Scientist: The target is a GntR family transcriptional regulator from Hyphomicrobiales: MGKPPKSQPLTEQAYTHLKWLILNQEIPAGTLLNEQALVEATGFGRASVHHALHRLAYDDLVVIRPRKGAQVRLWSDKDIHALVEARLPVEQTIVRLACARISDAAVEEIRKELETTPRLIEEMDREGLLRLDLWFHAAIAQATANPILADTALRLHQRSTQFWAPSLSGRDRYYKVYEQHSEILDAIGERDTERADRAISLHINNFAEKTI

The starting minibinder is: MSKEELYKDFKKVYRKYKKKLKRNGFISSEEAKKFYRKLERVFRKHGVPEEKYSVYIVLLPRLLR

The two are predicted to dock like this:
Amino acid sequence: MGKPPKSQPLTEQAYTHLKWLILNQEIPAGTLLNEQALVEATGFGRASVHHALHRLAYDDLVVIRPRKGAQVRLWSDKDIHALVEARLPVEQTIVRLACARISDAAVEEIRKELETTPRLIEEMDREGLLRLDLWFHAAIAQATANPILADTALRLHQRSTQFWAPSLSGRDRYYKVYEQHSEILDAIGERDTERADRAISLHINNFAEKTI
Amino acid sequence: MSKEELYKDFKKVYRKYKKKLKRNGFISSEEAKKFYRKLERVFRKHGVPEEKYSVYIVLLPRLLR
């Protein structure tokens, strides 16, 4: 009978695969990613790997090194501060628009997913927690129905994951983040824009806090 | 050069990286750079050309699961 549905195009698959290895820190920051070597290691075609590396550079997750390949980006404290400054007004706009535009059904769907957080924490499922964090923010951004804003927020957020696990470790940190995500969603569900603004501000600034 | 010795040396360095990532939840750029330099020294010791470093870094962590 007919062919099964195709997964993502090969170029998208290569990009998604390499991006995850970077975001999940399987590939250490500072690693030089040679294009031909990636073809050999991954089995994706050269055009797909080439395109993926340039997409990753556009995302600011790698830096193109002429004739050498692409280097996984290194982040300084100044970079982190600059990222928070840019991210905050974008995310505040997103929650304000989400308060106006999100459906009650979407809020309920997001809550169901968010409620898996305690299980992921107790299982110490670091990868699952990272995927949920990325998904949570993307879902709220999509609720604005503004794809420019959603794309901007996504790219800033992905860069933030490179310092997402701050000085505090263990379950307490993840539970604090869970409380912050829950408060953001509660405020959005109640359409309370000032509460949502304060919740997202606390959450974003928490990522920049250093251990003192 | 012996692939067995390369894998042994690589695994030793990479497992330390993975343990720290698991314990702390992330690796800072400064720490990641230090681990990458250690991996470079392993690759040089075993005669791995620089353009091949990515092969091992991308492929071998799956084999260590």

Colleague: All structures and binding outcomes here are predictions, with no measurements behind them.

Scientist: The first step puts L21K+S54P into the binder. Its Leu21 rests against target Gln25 and Arg126, and its Ser54 hydrogen-bonds to the target backbone at Leu32 and Asn34. What's the verdict?

Colleague: Unfavourable, with far weaker predicted binding. No reliable bound structure emerges. Proline cannot donate serine's hydrogen bonds and may distort helix 3, though lysine could also contribute.

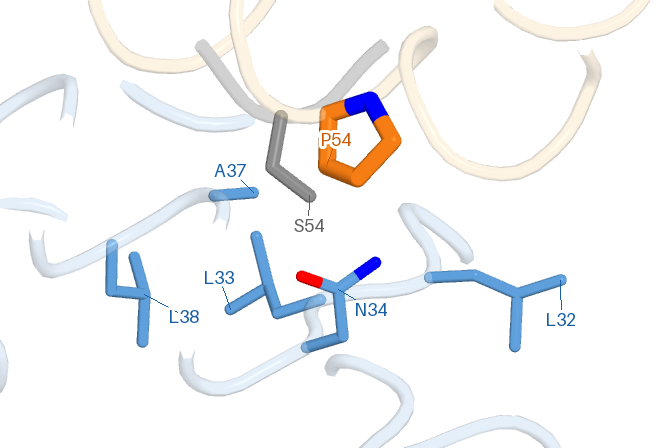
S54P near target Leu32, Leu33 and Asn34, with the old side chain gray, the new orange and target residues blue. Dashes in these pictures mark polar contacts in a single prediction; a bond that most other predictions lack is treated as absent in the text.

Scientist: Binder Tyr14, Tyr17 and Tyr36 hydrogen-bond to the target backbone, while Arg62 grazes target His17. Is Y14T+Y17M+Y36E+R62N an upgrade or a downgrade?

Colleague: A large predicted downgrade, leaving the binder's placement uncertain. Losing the tyrosines' bonds and ring packing together is a plausible cause.

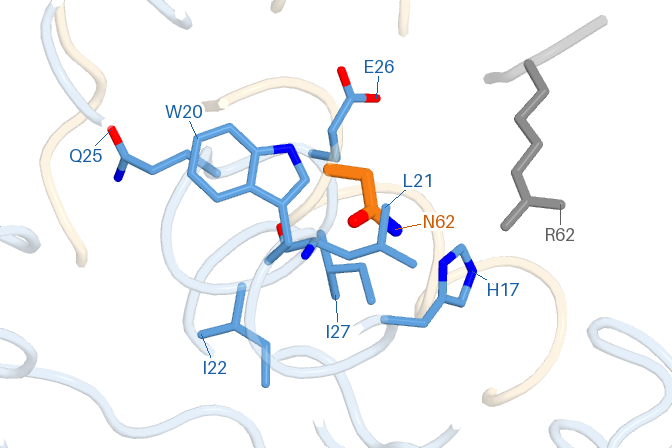
R62N overlaid on the parent's pose, near target His17 and Leu21.

Scientist: Binder Lys33 and Ile57 contact target Leu74 and Thr31 respectively; its Glu51 and Arg62 are peripheral. Claim: K33R+E51I+I57V+R62K binds better than the parent sequence. Agree?

Colleague: Disagree; it's predicted to bind worse. The contacts hardly change and don't explain the decline.

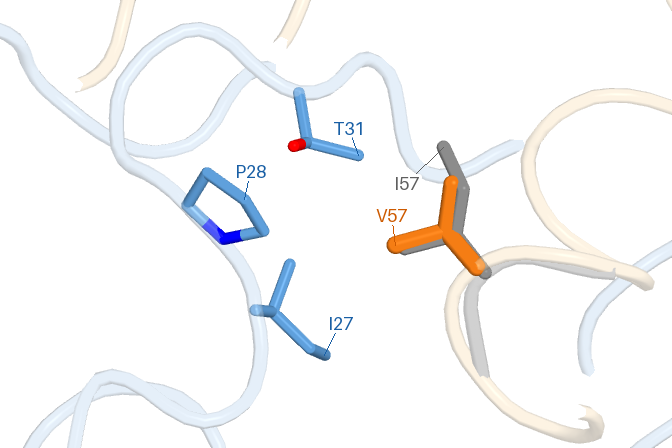
I57V beside target Ile27, Pro28 and Thr31.

Scientist: What's the verdict on L21I+A32L? Binder Leu21 meets target Gln25 and Arg126, and binder Ala32 sits against target Pro28 and Ala29.

Colleague: Strongly unfavourable for predicted binding, with no dependable pose. Leucine may be too bulky where helix 2 approaches that target loop.

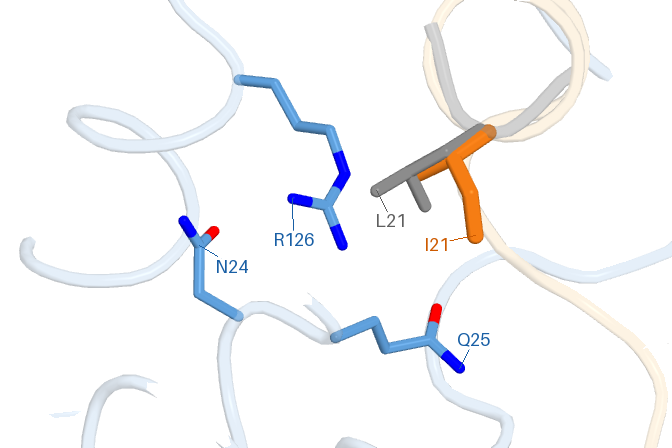
L21I overlaid on the parent's pose, near target Asn24, Gln25 and Arg126.

Scientist: L21N+G25F changes that same leucine and a loop glycine that skims target Arg126 and Tyr174. Upgrade or downgrade?

Colleague: A steep predicted downgrade, without a trustworthy complex. Asparagine probably sacrifices hydrophobic packing, and phenylalanine may restrict a loop that needs glycine's flexibility.

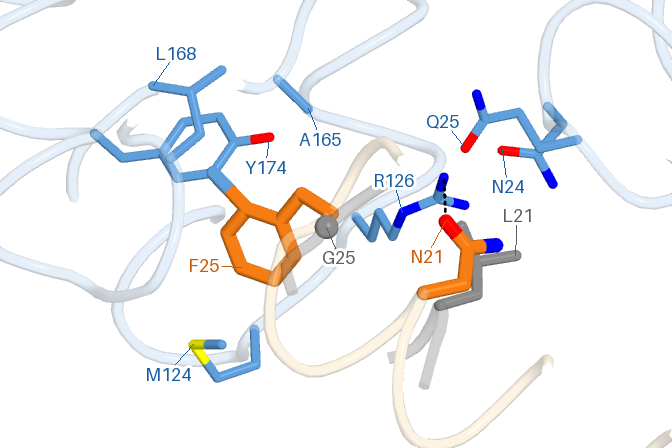
L21N+G25F near target Gln25, Arg126 and Tyr174.

Scientist: A32K+E51S+I57F+R62W replaces the alanine against target Pro28 and Ala29, the isoleucine against target Thr31, and two peripheral residues. Would you agree it binds better?

Colleague: No, it's expected to bind far worse, and its position is unresolved. Crowding at binder position 32 is again possible, but the new aromatic rings could also interfere.

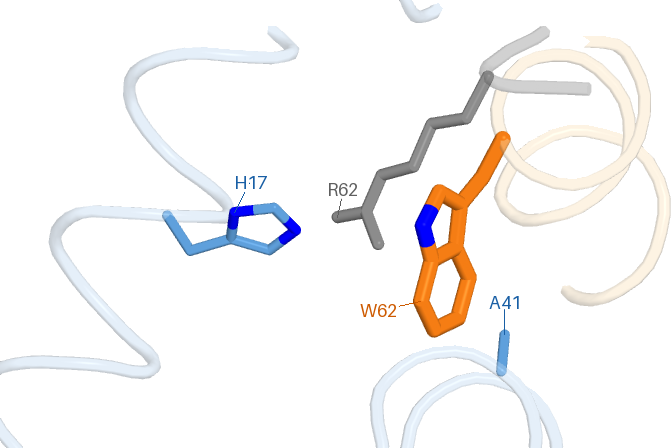
R62W overlaid on the parent's pose, near target His17 and Ala41.

Scientist: L21A+E51N shortens the leucine against target Gln25 and Arg126, and neutralizes a glutamate brushing target Asn34 and Ala37. Your verdict?

Colleague: Unfavourable, with much weaker computed binding. Binder Ala21 loses target Arg126 and scarcely reaches Gln25, while binder Asn51 keeps the same light contacts. That suggests position 21 needs a larger side chain.

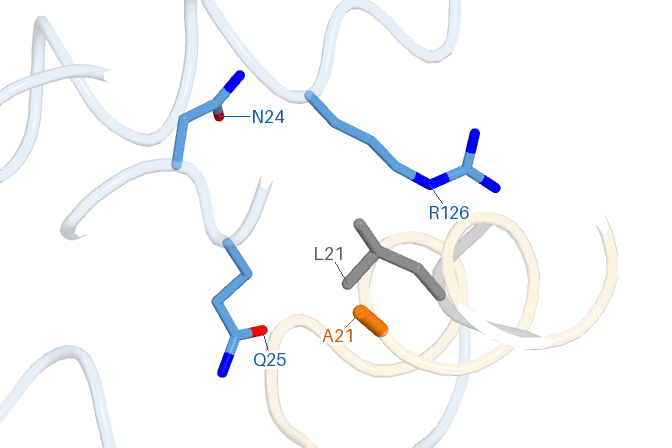
L21A beside target Asn24, Gln25 and Arg126.

Scientist: Binder Tyr14, Ser29 and Tyr36 bond to the backbones of target Glu26, Trp75 and Leu32; binder Val58 contacts target Leu38 and Ala41. Is Y14F+S29N+Y36F+V58T an upgrade or a downgrade?

Colleague: A predicted downgrade. The binder shifts, losing the tyrosine hydrogen bonds and its Lys52 salt bridge to target Glu40. A new bond from binder Thr58 to target Asn34's backbone apparently doesn't compensate.

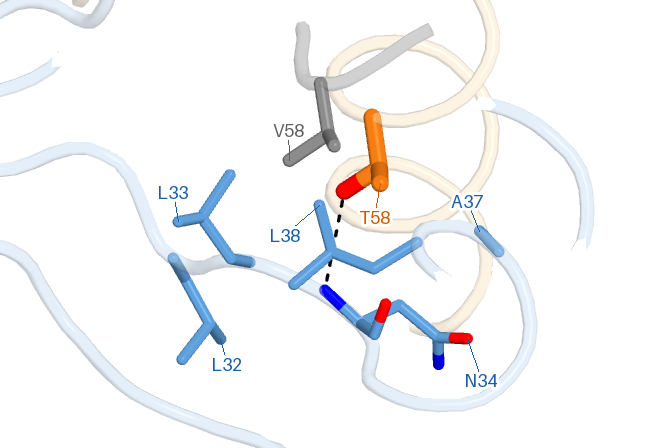
V58T near target Asn34, Ala37 and Leu38, with the old binder overlaid on the new pose.

Scientist: Binder Glu50 and Leu59 lightly touch target Leu32 and Ala41 respectively. Claim: E50L+L59N beats the parent sequence.

Colleague: Disagree; modelled binding is weaker. Binder Leu50 has no lasting contact. Binder Asn59 bonds to target Ala41's backbone, but neighbouring Val58 loses its packing there, perhaps a poor trade.

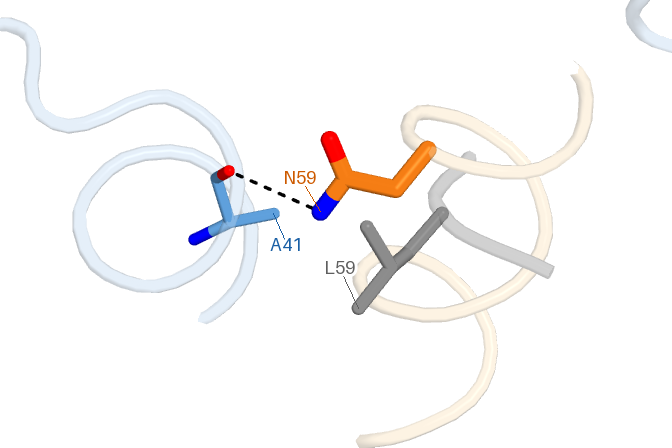
L59N beside target Ala41.

Scientist: What's the verdict on L39F+V55F? Binder Leu39 has no consistent target contact, and Val55 lies against target Ala37 and Glu40.

Colleague: Favourable: predicted binding improves, and this becomes the parent sequence. Binder Phe55 additionally covers target Ala41, while Phe39 grazes target Pro28. The target helix's small alanines plausibly leave room for a ring, though neither substitution is tested alone.

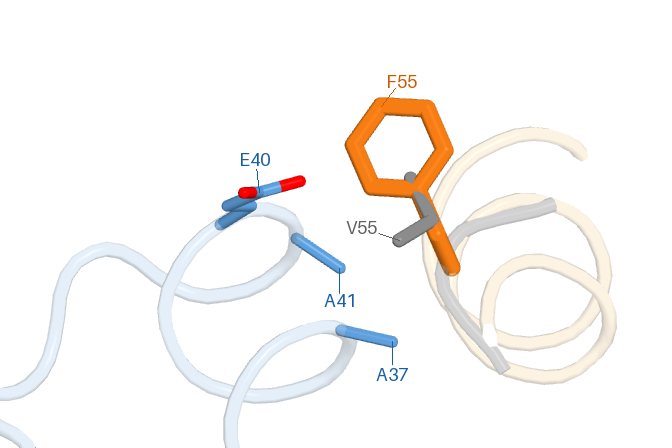
V55F beside target Ala37, Glu40 and Ala41.

Scientist: Y17E+K22T+F55H+R62Q replaces that Phe55, a lysine skimming target Met124 and Arg126, and the tyrosine and arginine now bonding to the backbones of target Gln25 and Ala41. Upgrade or downgrade?

Colleague: A severe predicted downgrade, with no convincing bound arrangement. Glutamate may be repelled by target Glu26, and histidine offers the target's alanines a more polar surface.

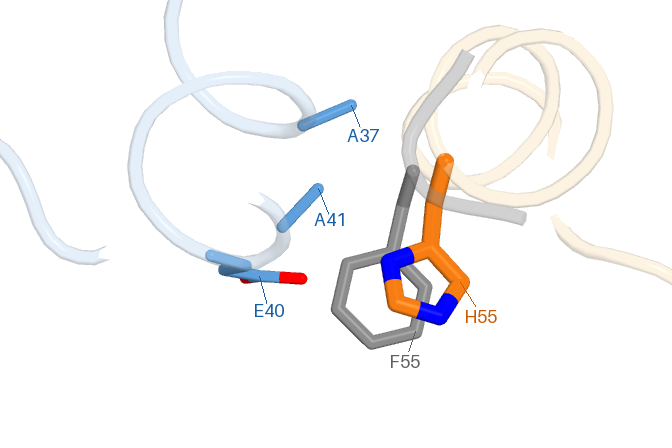
F55H beside target Ala37, Glu40 and Ala41.

Scientist: L21I+F26G+A32S+R62K removes a ring lying along target Phe163 to Pro166, and alters the partners of target Arg126, Ala29 and Ala41. I claim it binds better. Agree?

Colleague: Disagree; it's predicted to be about equal, so the parent stays. Binder Ile21 keeps leucine's contacts, hinting that A32L was the earlier problem. Binder Ser32 bonds to target Ala29's backbone, and new contacts with target Trp164 and Arg173 may offset the missing ring.

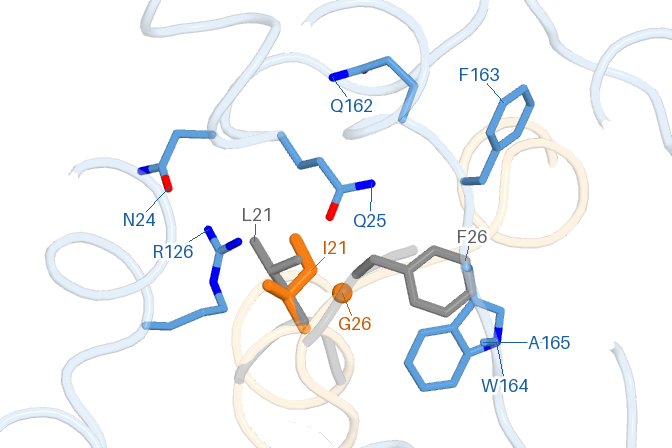
L21I+F26G near target Gln25, Arg126 and Trp164.

Scientist: And the verdict on R23M+Y36I? Binder Arg23 brushes target Ser169 and Gly170, and binder Tyr36 leans on target Thr31.

Colleague: Neutral. Predicted binding is essentially unchanged, and the parent stays. Binder Ile36 covers target Pro28, Gly30 and Thr31, so nonpolar packing may suffice there.

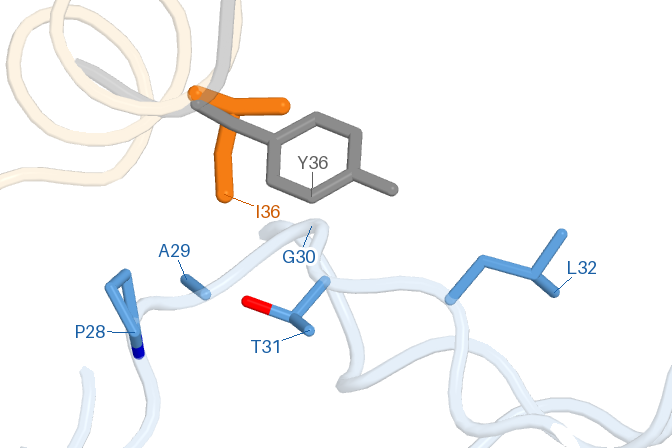
Y36I beside target Pro28, Gly30 and Thr31.

Scientist: Binder Leu21 still meets target Gln25 and Arg126, and Ala32 target Pro28 and Ala29; binder Asn24 and Lys33 make little or no contact. Is L21M+N24E+A32S+K33F an upgrade or a downgrade?

Colleague: A predicted upgrade, and the new parent sequence. On the binder, Met21 retains target Arg126, Glu24's backbone bonds to target Arg173, Ser32 bonds to target Ala29's backbone, and Phe33 covers target Gly30 and Leu74. Binder Phe26 changes partners, and Lys18 gains a salt bridge to target Glu26. Any of these could contribute.

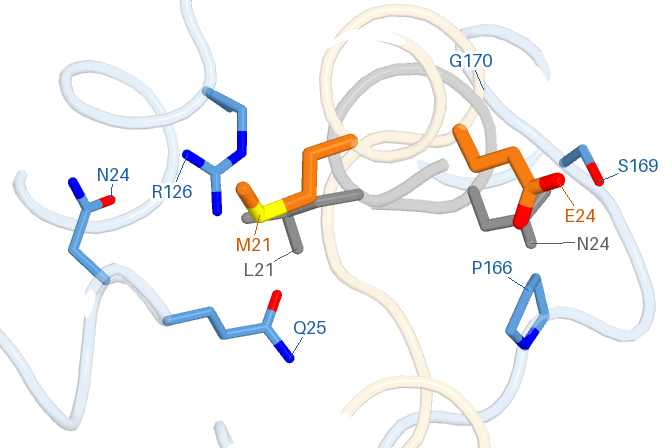
L21M+N24E near target Gln25, Arg126 and Ser169.

Scientist: Binder Gly25 skims target Arg126, Glu50 contacts target Leu32, and binder Ser32 and Ser54 bond to the target backbone. Claim: G25W+S32M+E50F+S54V is a better binder.

Colleague: Disagree; it's predicted to bind far worse. Packing expands, with binder Trp25 reaching target Ile121 and Leu129. But the serines' bonds disappear, along with the bonds to target Arg173 and the bridge to target Glu26. Extra bulk seemingly cannot replace those polar interactions.

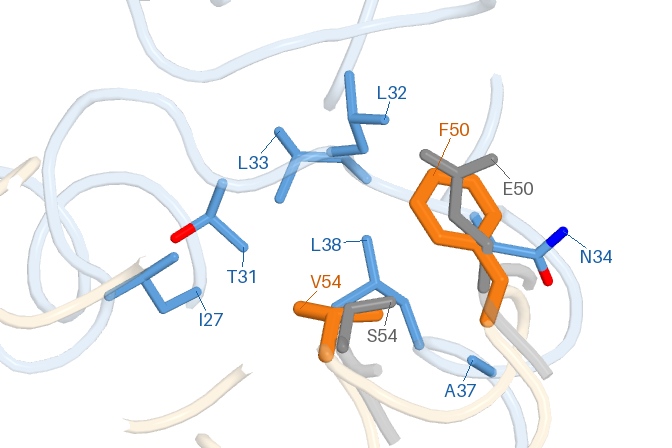
E50F+S54V near target Leu32, Leu33 and Asn34.

Scientist: Which design is best overall?

Colleague: The one carrying L21M+N24E+A32S+K33F+L39F+V55F, predicted to bind far better than the start, with a confidently modelled interface: MSKEELYKDFKKVYRKYKKKMKREGFISSEESFKFYRKFERVFRKHGVPEEKYSFYIVLLPRLLR

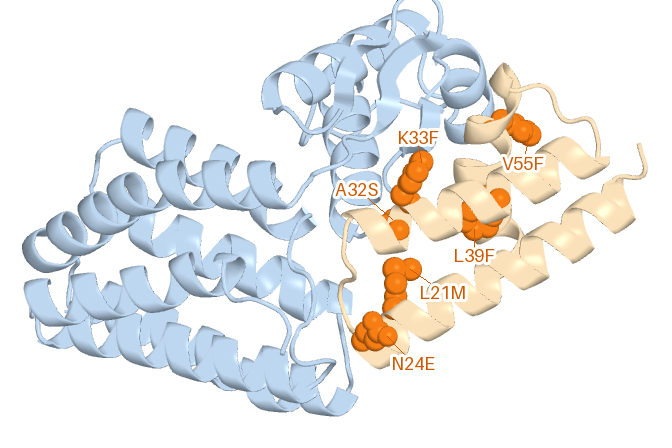
The final complex, with the target pale blue, the binder pale orange and substituted side chains as orange spheres.

Scientist: What does this target want from a binder?

Colleague: The predictions favour hydrogen bonds to its exposed backbone, surrounded by nonpolar packing. Binder Tyr17, Ser29, Ser32 and Ser54 bond to target Gln25, Trp75, Ala29 and Asn34 respectively. Binder Lys18 and Lys52 pair with target Glu26 and Glu40.

For packing, they favour a sizeable hydrophobic residue at binder position 21 against target Arg126, and rings at binder positions 33, 39 and 55 against target Leu74, Pro28 and the Ala37 to Ala41 patch. Binder position 36 appears to accept tyrosine or isoleucine.

They argue against tiny or polar residues at binder position 21, bulk at 25 or 32, and losing the hydroxyl at 54. Because every step combines substitutions, each of these preferences remains an inference.